Reading a nanobody interface on a DsbA-like protein

The target is a DSBA-like thioredoxin domain-containing protein, and the sequence used here may be just one domain of it. The site spans helices and neighbouring strands, and mixes hydrophobic patches with polar and charged side chains.

Target sequence: MTFIYISDPICGWCYGFTPVVQALQQQHPDITFEVLSGGMITGENRYPIERMEQYILKAHQQVEEMTGIQFGKAFLDGLLLSKTYLLDSEKPSIAITVFKQLQPANAVDFVHDIQVAFNYDGKSLNDDATYRELAIKYGLDPDVFVIAMQGEDARYATNQEFAQVQSWGITGFPAAVLATDKQYYLIARGFTTSEDLEARIQNILKEEAAAQ

Starting nanobody sequence: EVQLVESGGGLVQPGGSLRLSCAASGFTLFFAIIAWFRQAPGKEREGVSGIRVGSGSTYYADSVKGRFTISSDNAKNTVYLQMNSLRPEDTAVYYCARGWGIPSLALRPEFVDYWGKGTLVTVSS

The two are predicted to dock like this:
């Protein structure tokens, strides 16, 4: 049975949701946890952060209130106000794709560290330096990691994940899918609490057992 | 050019073993998921086993668990399916397939982006 976390690295609600997924993973060593990148802002749809400035200044408070996560001063007073920082989901998603091939069991934690680097530490997700620091944290060679991120194969594999998420009709993030031996269930559409996720998983298991 | 070339099919008696190979070219396996599918006469193509090559994570259909083992050799750019305790019901054309994302998705035909030509396995007494 697989819990599929569908995330975007620059999505503020995903930043607030990833700790819920981390907690669920710790409670369920019997469940496989996987991450798919959704591709919220890519290609021709990229734009400067200034376009989202007023929205984020208001929305981050709602995220903090609902989830308990904190946005950092370095982000709110720094990167958010930079005017020209280009919002781009692709590069951080490629980092997650590379990381998953190396330490798949730590993938959810790595997703959260990217989100912390952006939303708390106010670090650029467009800069190789951010990914060098993250690689070091996980005992990976920072130069080898960044070189792997630059490869055509890594980019292609990442774009295939975006296409898979789109084929499910998932257009908002975060999302979560539970894959059983029998079928796939959309168990989260937007932020969802740990208690609600646990209840949904248990209800699915009960329903599948009754249908045997 | 992307290619997946299967080999190792043939005729085998029930209870016997075969090892299938899928040689990949035109891409590196590291980021890919490689899956084996099979299609028996008059039946739909069904997923058998998958591997996330970079991590070595594997997935198996219930019908083959404990009998089939998927593995990879990255130096040879090749994926293997070891098939043990073969039964007449395992008779099919076996296809190597490429997918992405997670192994359980790659066992669905709609998430395959490249198919091999197939190799015939016949299990007959």
């Amino acid at each position: 049975m697989t819990f599929i976390y569908i995330s975007d690295p620059i999505c503020g609600w995903c930043y607030g949701f990833t700790p819920v997924v981390q907690a669920l993973q710790q409670q369920h060593p019997d469940i496989t946890f996987e991450v798919l990148s959704g591709g919220m802002i890519t290609g021709e749809n990229r734009y400067p952060i200034e376009r989202m400035e007023q929205y984020i200044l208001k929305a981050h408070q709602q995220v903090e209130e609902m989830t308990g996560i904190q946005f950092g001063k370095a982000f709110l007073d720094g990167l958010l106000l930079s005017k020209t920082y280009l919002l781009d989901s692709e590069k951080p998603s490629i980092a997650i794709t590379v990381f998953k091939q190396l330490q798949p069991a730590n993938a959810v934690d790595f997703v959260h560290d990217i989100q912390v680097a952006f939303n708390y530490d106010g670090k650029s997700l467009n800069d190789d330096a951010t990914y060098r620091e993250l690689a070091i944290k996980y005992g990976l060679d920072p130069d080898v990691f960044v070189i792997a991120m630059q490869g055509e194969d890594a980019r292609y594999a990442t774009n295939q994940e975006f296409a898979q998420v789109q084929s499910w009709g998932i257009t908002g993030f975060p999302a979560a899918v539970l894959a059983t031996d029998k079928q796939y269930y959309l168990i989260a559409r937007g932020f969802t609490t740990s208690e609600d996720l646990e209840a949904r998983i248990q209800n699915i298991l009960k329903e599948e057992a009754a249908a045997q | 050019e992307v290619q997946l070339v299967e080999s190792g099919g043939g005729l085998v008696q029930p209870g016997g073993s075969l090892r299938l190979s899928c040689a990949a070219s035109g891409f590196t396996l590291f980021f890919a998921i490689i899956a084996w599918f099979r299609q028996a006469p008059g039946k739909e193509r069904e997923g058998v086993s998958g591997i996330r090559v970079g991590s070595g994570s594997t997935y198996y259909a219930d019908s083959v668990k404990g009998r089939f083992t998927i593995s990879s050799d990255n130096a040879k750019n090749t994926v293997y399916l070891q098939m043990n305790s073969l039964r007449p019901e395992d008779t099919a054309v076996y296809y190597c397939a490429r997918g992405w994302g997670i192994p359980s998705l790659a066992l669905r035909p709609e998430f395959v982006d490249y198919w091999g030509k197939g190799t015939l396995v016949t299990v007959s007494s």

Residues are numbered sequentially along each chain, without an antibody numbering scheme. All structures and outcomes are computed, so each effect on binding reflects how a prediction model judges the interface, with nothing measured.

The starting design is the first baseline. Its CDR1 meets the target's helices, CDR2 reaches the target's E34 and P104, and CDR3 stretches across both helix and strand. Each mutant adds two substitutions to the baseline, the best design so far, and is compared with it.

The first mutant, F30→L with R52→S, ranks far lower. In the baseline, F30 of CDR1 rests against the target's Q101 and L102, while R52 of CDR2 forms a salt bridge with the target's E34, despite lying near its positively charged K100. Leucine offers less surface than phenylalanine, and serine cannot replace the charge. The mutant has no reliable docked position, so there are no new contacts to inspect.

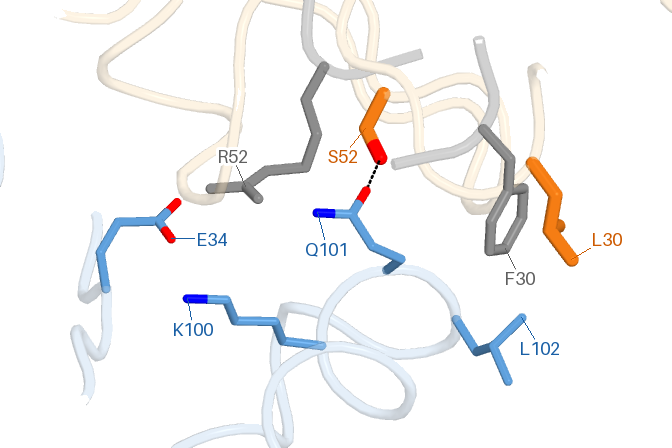
R52→S and F30→L near the target's E34, K100, Q101 and L102, with old side chains gray, new ones orange and target residues blue. Dashes in these pictures mark polar contacts in a single prediction; some don't hold up in repeat predictions, and the text doesn't count them.

T28→H with D113→M is expected to be a much weaker binder. T28 in CDR1 hydrogen-bonds to the target's D153, and D113 in CDR3 to its Y156. Histidine is bulkier than threonine, and methionine is a poor partner for a tyrosine hydroxyl. Either bond may be at stake, but the model cannot place this mutant with confidence.

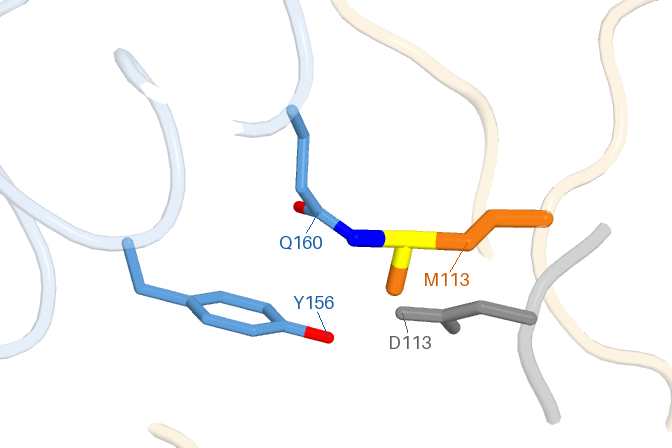
D113→M beside the target's Y156 and Q160.

W100→T and R108→W, both in CDR3, together rank far worse. W100 lies across the target's Y156, A157 and Q160, with a backbone hydrogen bond to Q164, and R108 leans on the target's Y184. Threonine would cover little of that helix face, while tryptophan puts a rigid ring system in place of a flexible chain. No dependable pose emerges to separate these effects.

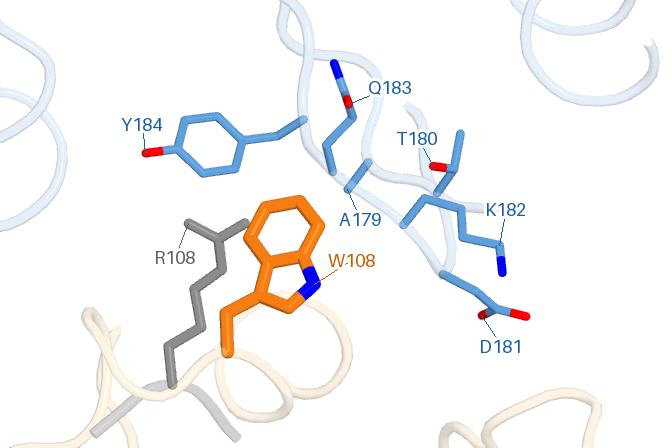
R108→W beside the target's A179, T180, D181, K182, Q183 and Y184.

The mutant carrying F31→H and I102→V is greatly inferior by the score, and its placement is uncertain. F31 of CDR1 nestles among the target's T97, V98, Q101, D153, A154 and A157, a partly hydrophobic surface that may suit a polar histidine poorly. I102 of CDR3 touches the target's strands at I4 and E34, and valine shortens it by one carbon. The first change looks more disruptive, though this pair alone cannot show that.

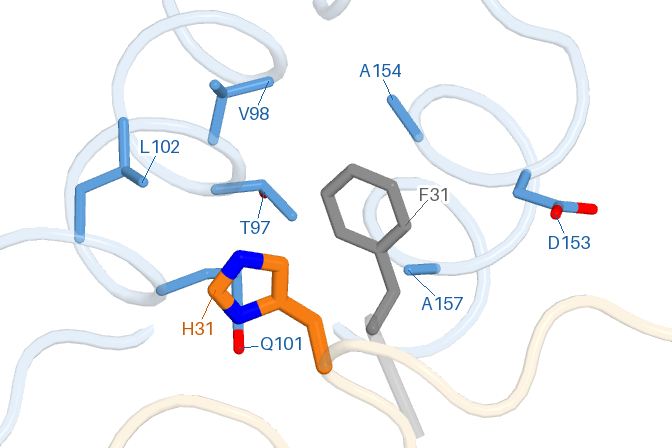
F31→H, laid onto the earlier design's pose, among the target's T97, V98, Q101, L102, D153, A154 and A157.

In CDR2, G54→K with S55→V ranks much lower. G54 only grazes the target's Q101, and S55 sits against the target's P104. The complex is no longer predicted with any certainty. Perhaps the loop needs glycine's flexibility, or these larger side chains lack room.

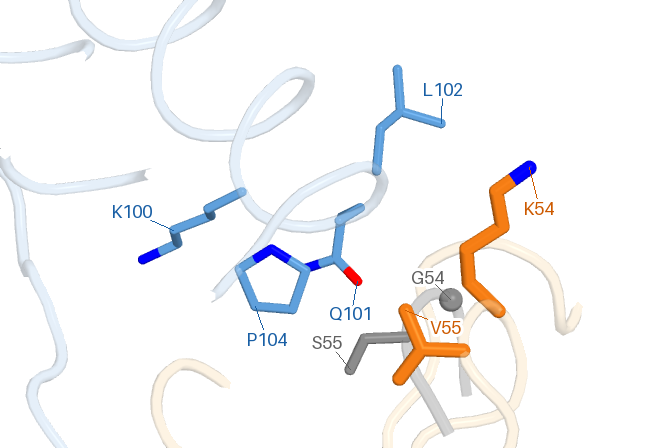
S55→V and G54→K near the target's K100, Q101, L102 and P104.

F30→L returns alongside F111→P in CDR3, and this mutant ranks worse. It does keep an interpretable pose. L30 merely brushes the target's Q101 and no longer reaches L102, while P111 retains only a trace of the phenylalanine's contact with the target's Q164. The binder's R52 gains contact with Q101, but that apparently does not make up for two lost rings. Leucine at 30 therefore does not by itself prevent docking.

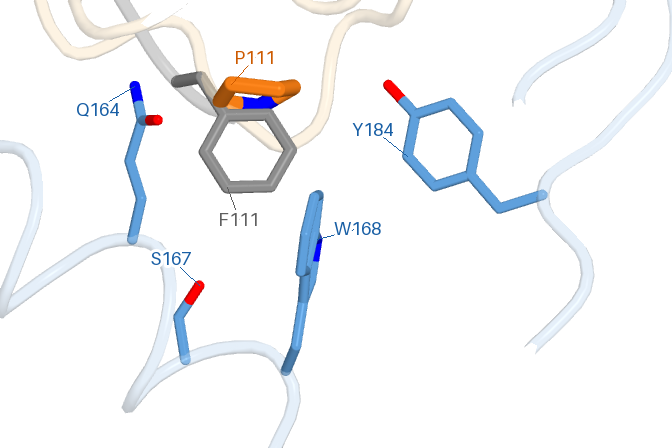
F111→P near the target's Q164, S167, W168 and Y184.

W100→Y with S104→A ranks higher. Y100 covers the target's Y156, A157 and Q160 as tryptophan did and keeps the backbone bond to Q164, so a single ring can serve this helix face. Further along CDR3, S104 had a backbone hydrogen bond to the target's Y184, whereas A104 sets its methyl group against the target's T2. The gain could come from either position, and both substitutions enter the baseline.

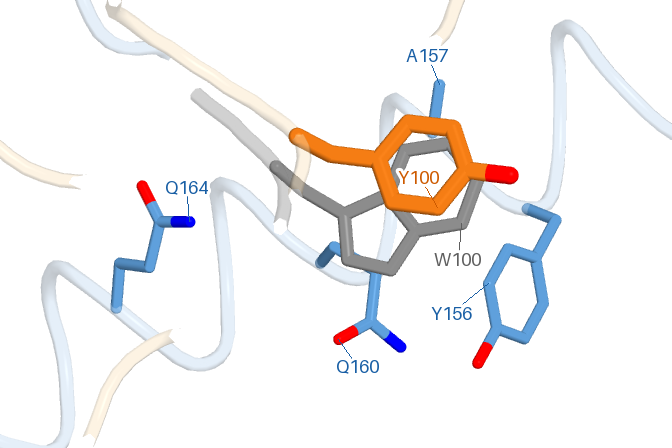
W100→Y against the target's Y156, A157, Q160 and Q164.

A much weaker binder is predicted from G101→K with F111→Y, both in CDR3. G101 passes lightly by the target's L36, K100, E161 and Q164, where a long lysine could be crowded or repelled by K100. F111 now contacts the target's Q164 and W168, and tyrosine would add a hydroxyl that needs a partner. Without a trustworthy pose, these remain inferences.

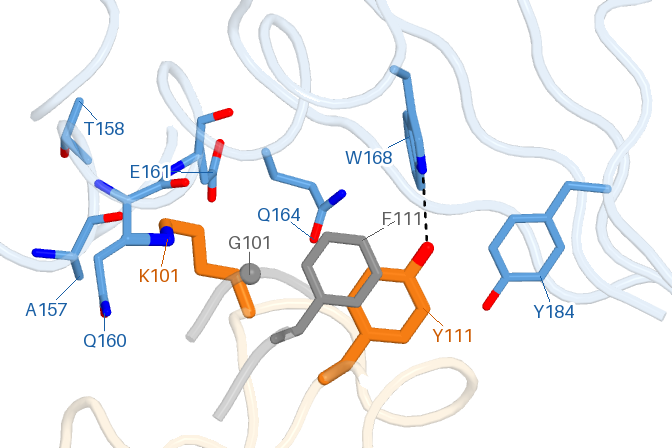
G101→K and F111→Y near the target's A157, T158, Q160, E161, Q164, W168 and Y184.

Combining R52→Y with Y100→H gives a mutant that ranks far worse and has no settled position on the target. Tyrosine cannot reproduce the salt bridge from R52 to the target's E34. Histidine keeps a ring at 100, but a smaller, more polar one that may fit less well against the target's Y156, A157 and Q160.

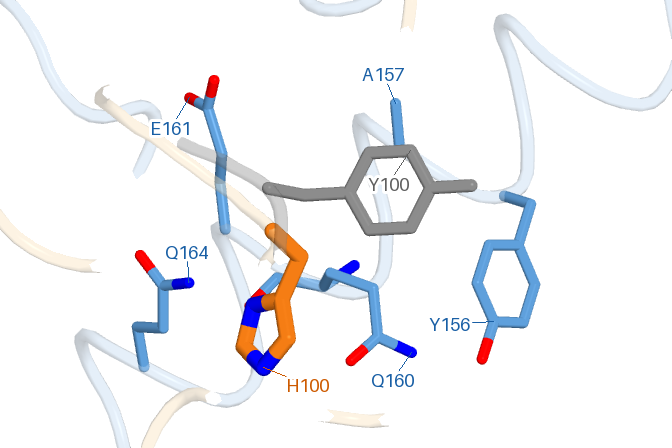
Y100→H, laid onto the earlier design's pose, beside the target's Y156, A157, Q160, E161 and Q164.

F30→V with D113→E is far inferior by the score, again with an unreliable pose. Valine has even less reach than leucine toward the target's Q101 and L102. Glutamate preserves the charge of D113, but its extra carbon could misalign the hydrogen bond to the target's Y156. Keeping the charge is not enough to rescue this pair.

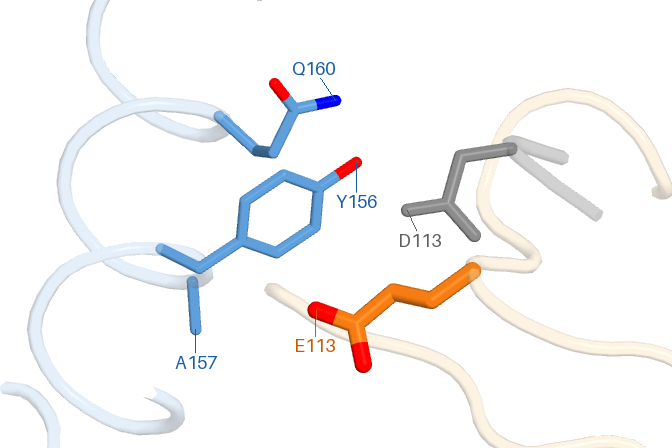
D113→E near the target's Y156, A157 and Q160.

Y100→F with D113→S also ranks far lower, and the model finds no convincing arrangement. Phenylalanine keeps the ring that lies along the target's helix but drops the hydroxyl, and serine may be too short to bond with the target's Y156. Every replacement of D113 has fared badly, which suggests that it matters, although each came with a second substitution.

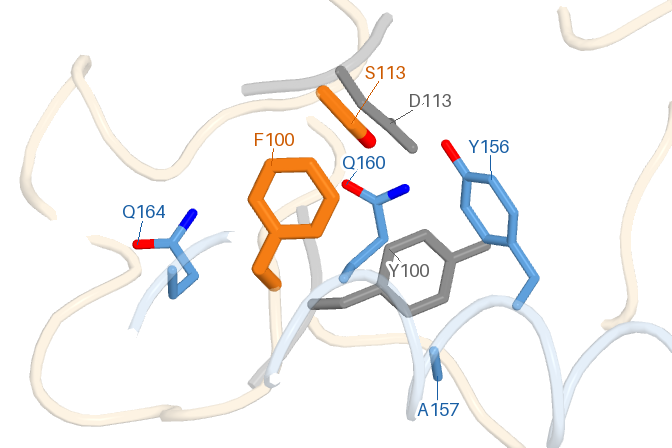
Y100→F and D113→S beside the target's Y156, A157, Q160 and Q164.

S57→Y in CDR2 with P103→H in CDR3 is expected to bind much more weakly. S57 has only marginal contact with the target's P104, as does the binder's P103 with the target's E34. Such faint contacts do not explain why the pose becomes uncertain. Added bulk or altered loop shape may be responsible.

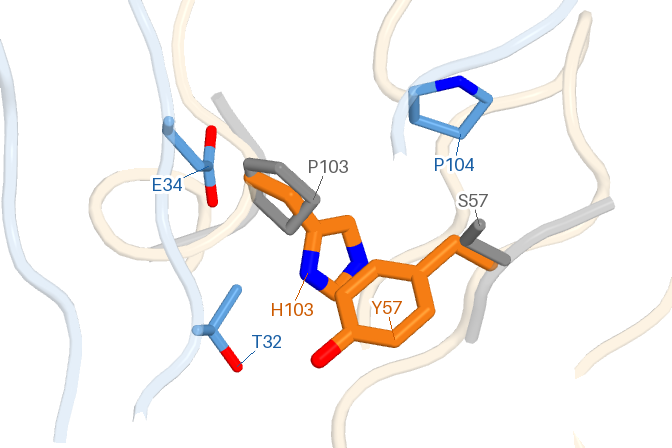
P103→H and S57→Y near the target's T32, E34 and P104.

I102→V, this time with R108→K, ranks better. V102 keeps isoleucine's contacts with the target's I4 and E34, while K108 leaves the target's Y184 and just skims T180 and D181. Elsewhere, the binder's R52 gains a hydrogen bond to the target's Q101, and the backbone of G101 gains one to the target's K100. A small resettling of the loops may be what helps, and both substitutions are kept. Since valine works here, F31→H becomes the likelier cause of the earlier drop.

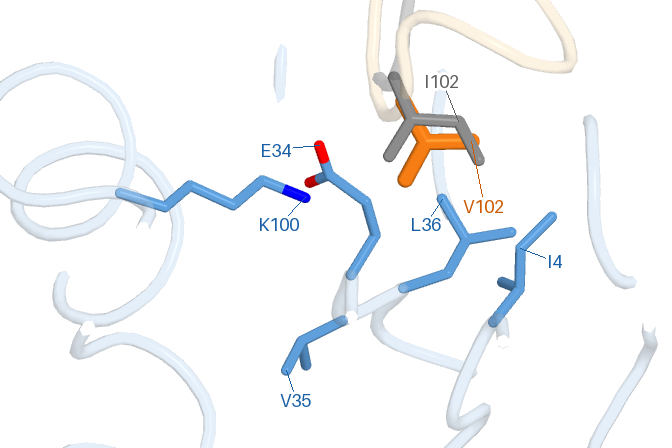
I102→V beside the target's I4, E34, V35, L36 and K100.

T28→S with L105→T is superior by the score. S28 lies against the target's D153 and hydrogen-bonds to it through the backbone. In CDR3, L105 had touched the target's I4 and W168; T105 contacts W168 and Y184 and adds a hydrogen bond to Q164. Threonine's methyl and hydroxyl plausibly suit this border between aromatic and polar surface. The binder's V102 also reaches the target's L36, and A104 gains a backbone bond to Y184, though the bond from G101 to K100 disappears. This mutant becomes the baseline, with neither substitution singled out.

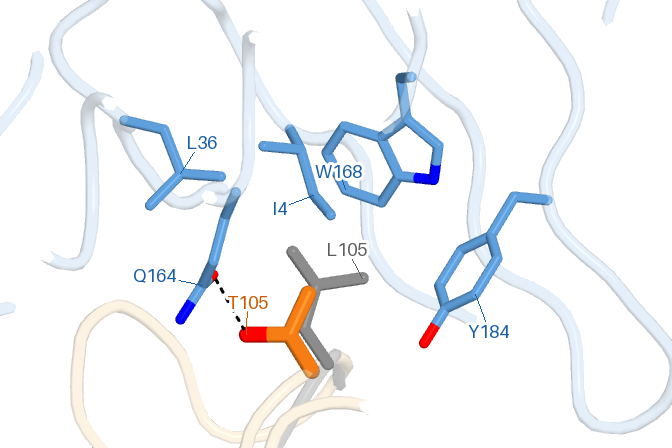
L105→T among the target's I4, L36, Q164, W168 and Y184.

P103→L with the reversion T105→L ranks about the same. L103 makes a backbone hydrogen bond to the target's E34, which proline only brushed. L105 gives up the bond to the target's Q164 but contacts I4, W168 and Y184. The binder's Y59 gains a hydrogen bond to the target's D181, and G101 regains its bond to K100. Against that, S28 and A104 lose their backbone bonds, and R52 lies near the like charge of K100. The gains and losses seem to cancel, and the baseline stays.

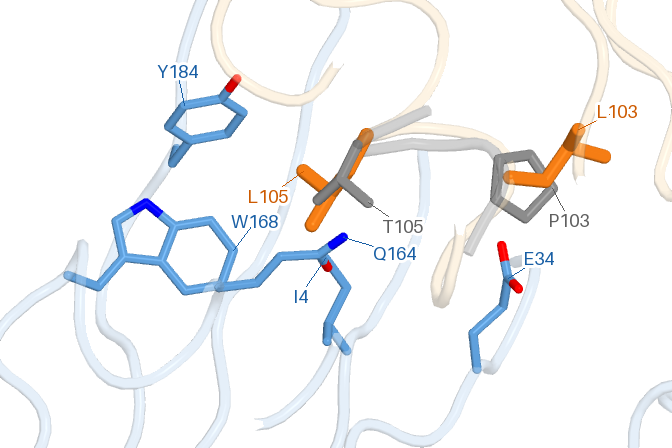
T105→L and P103→L near the target's I4, E34, Q164, W168 and Y184.

The best design overall carries T28→S, W100→Y, I102→V, S104→A, L105→T and R108→K. It ranks far higher than the start, and its interface is predicted with confidence.

Final nanobody sequence: EVQLVESGGGLVQPGGSLRLSCAASGFSLFFAIIAWFRQAPGKEREGVSGIRVGSGSTYYADSVKGRFTISSDNAKNTVYLQMNSLRPEDTAVYYCARGYGVPATALKPEFVDYWGKGTLVTVSS

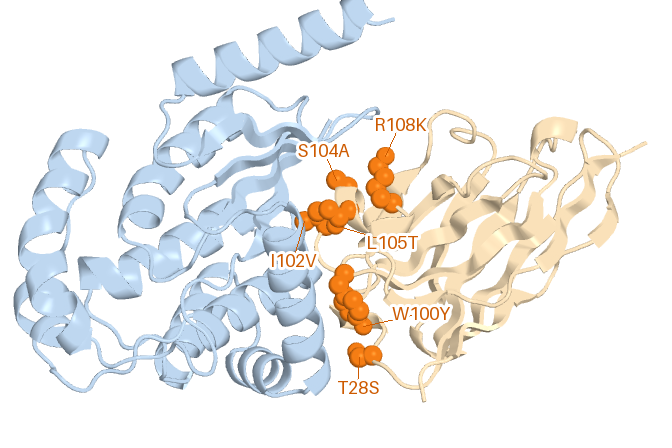
The whole final complex, with the target pale blue, the binder pale orange and side chains that differ from the start as orange spheres.

Because the substitutions came in pairs, the lessons for single positions are inferences. On the target's helices, the predictions favor aromatic side chains from the binder: phenylalanine at 30 against Q101 and L102, at 31 between V98 and A157, and at 111 beside Q164 and W168, with tyrosine at 100 along Y156, A157 and Q160. They also favor keeping arginine at 52 for the target's E34 and Q101, aspartate at 113 for Y156, and a small polar residue at 28 for D153.

Toward the target's strands, the predictions favor compact side chains: valine at 102, alanine at 104 and threonine at 105, although leucine at 105 does about as well when paired with leucine at 103. Lysine appears acceptable at 108. They argue against replacing the interface rings with histidine or non-aromatic residues, removing the charges at 52 and 113, and adding bulk at 54, 55, 57 or 101, where light contact need not mean spare room.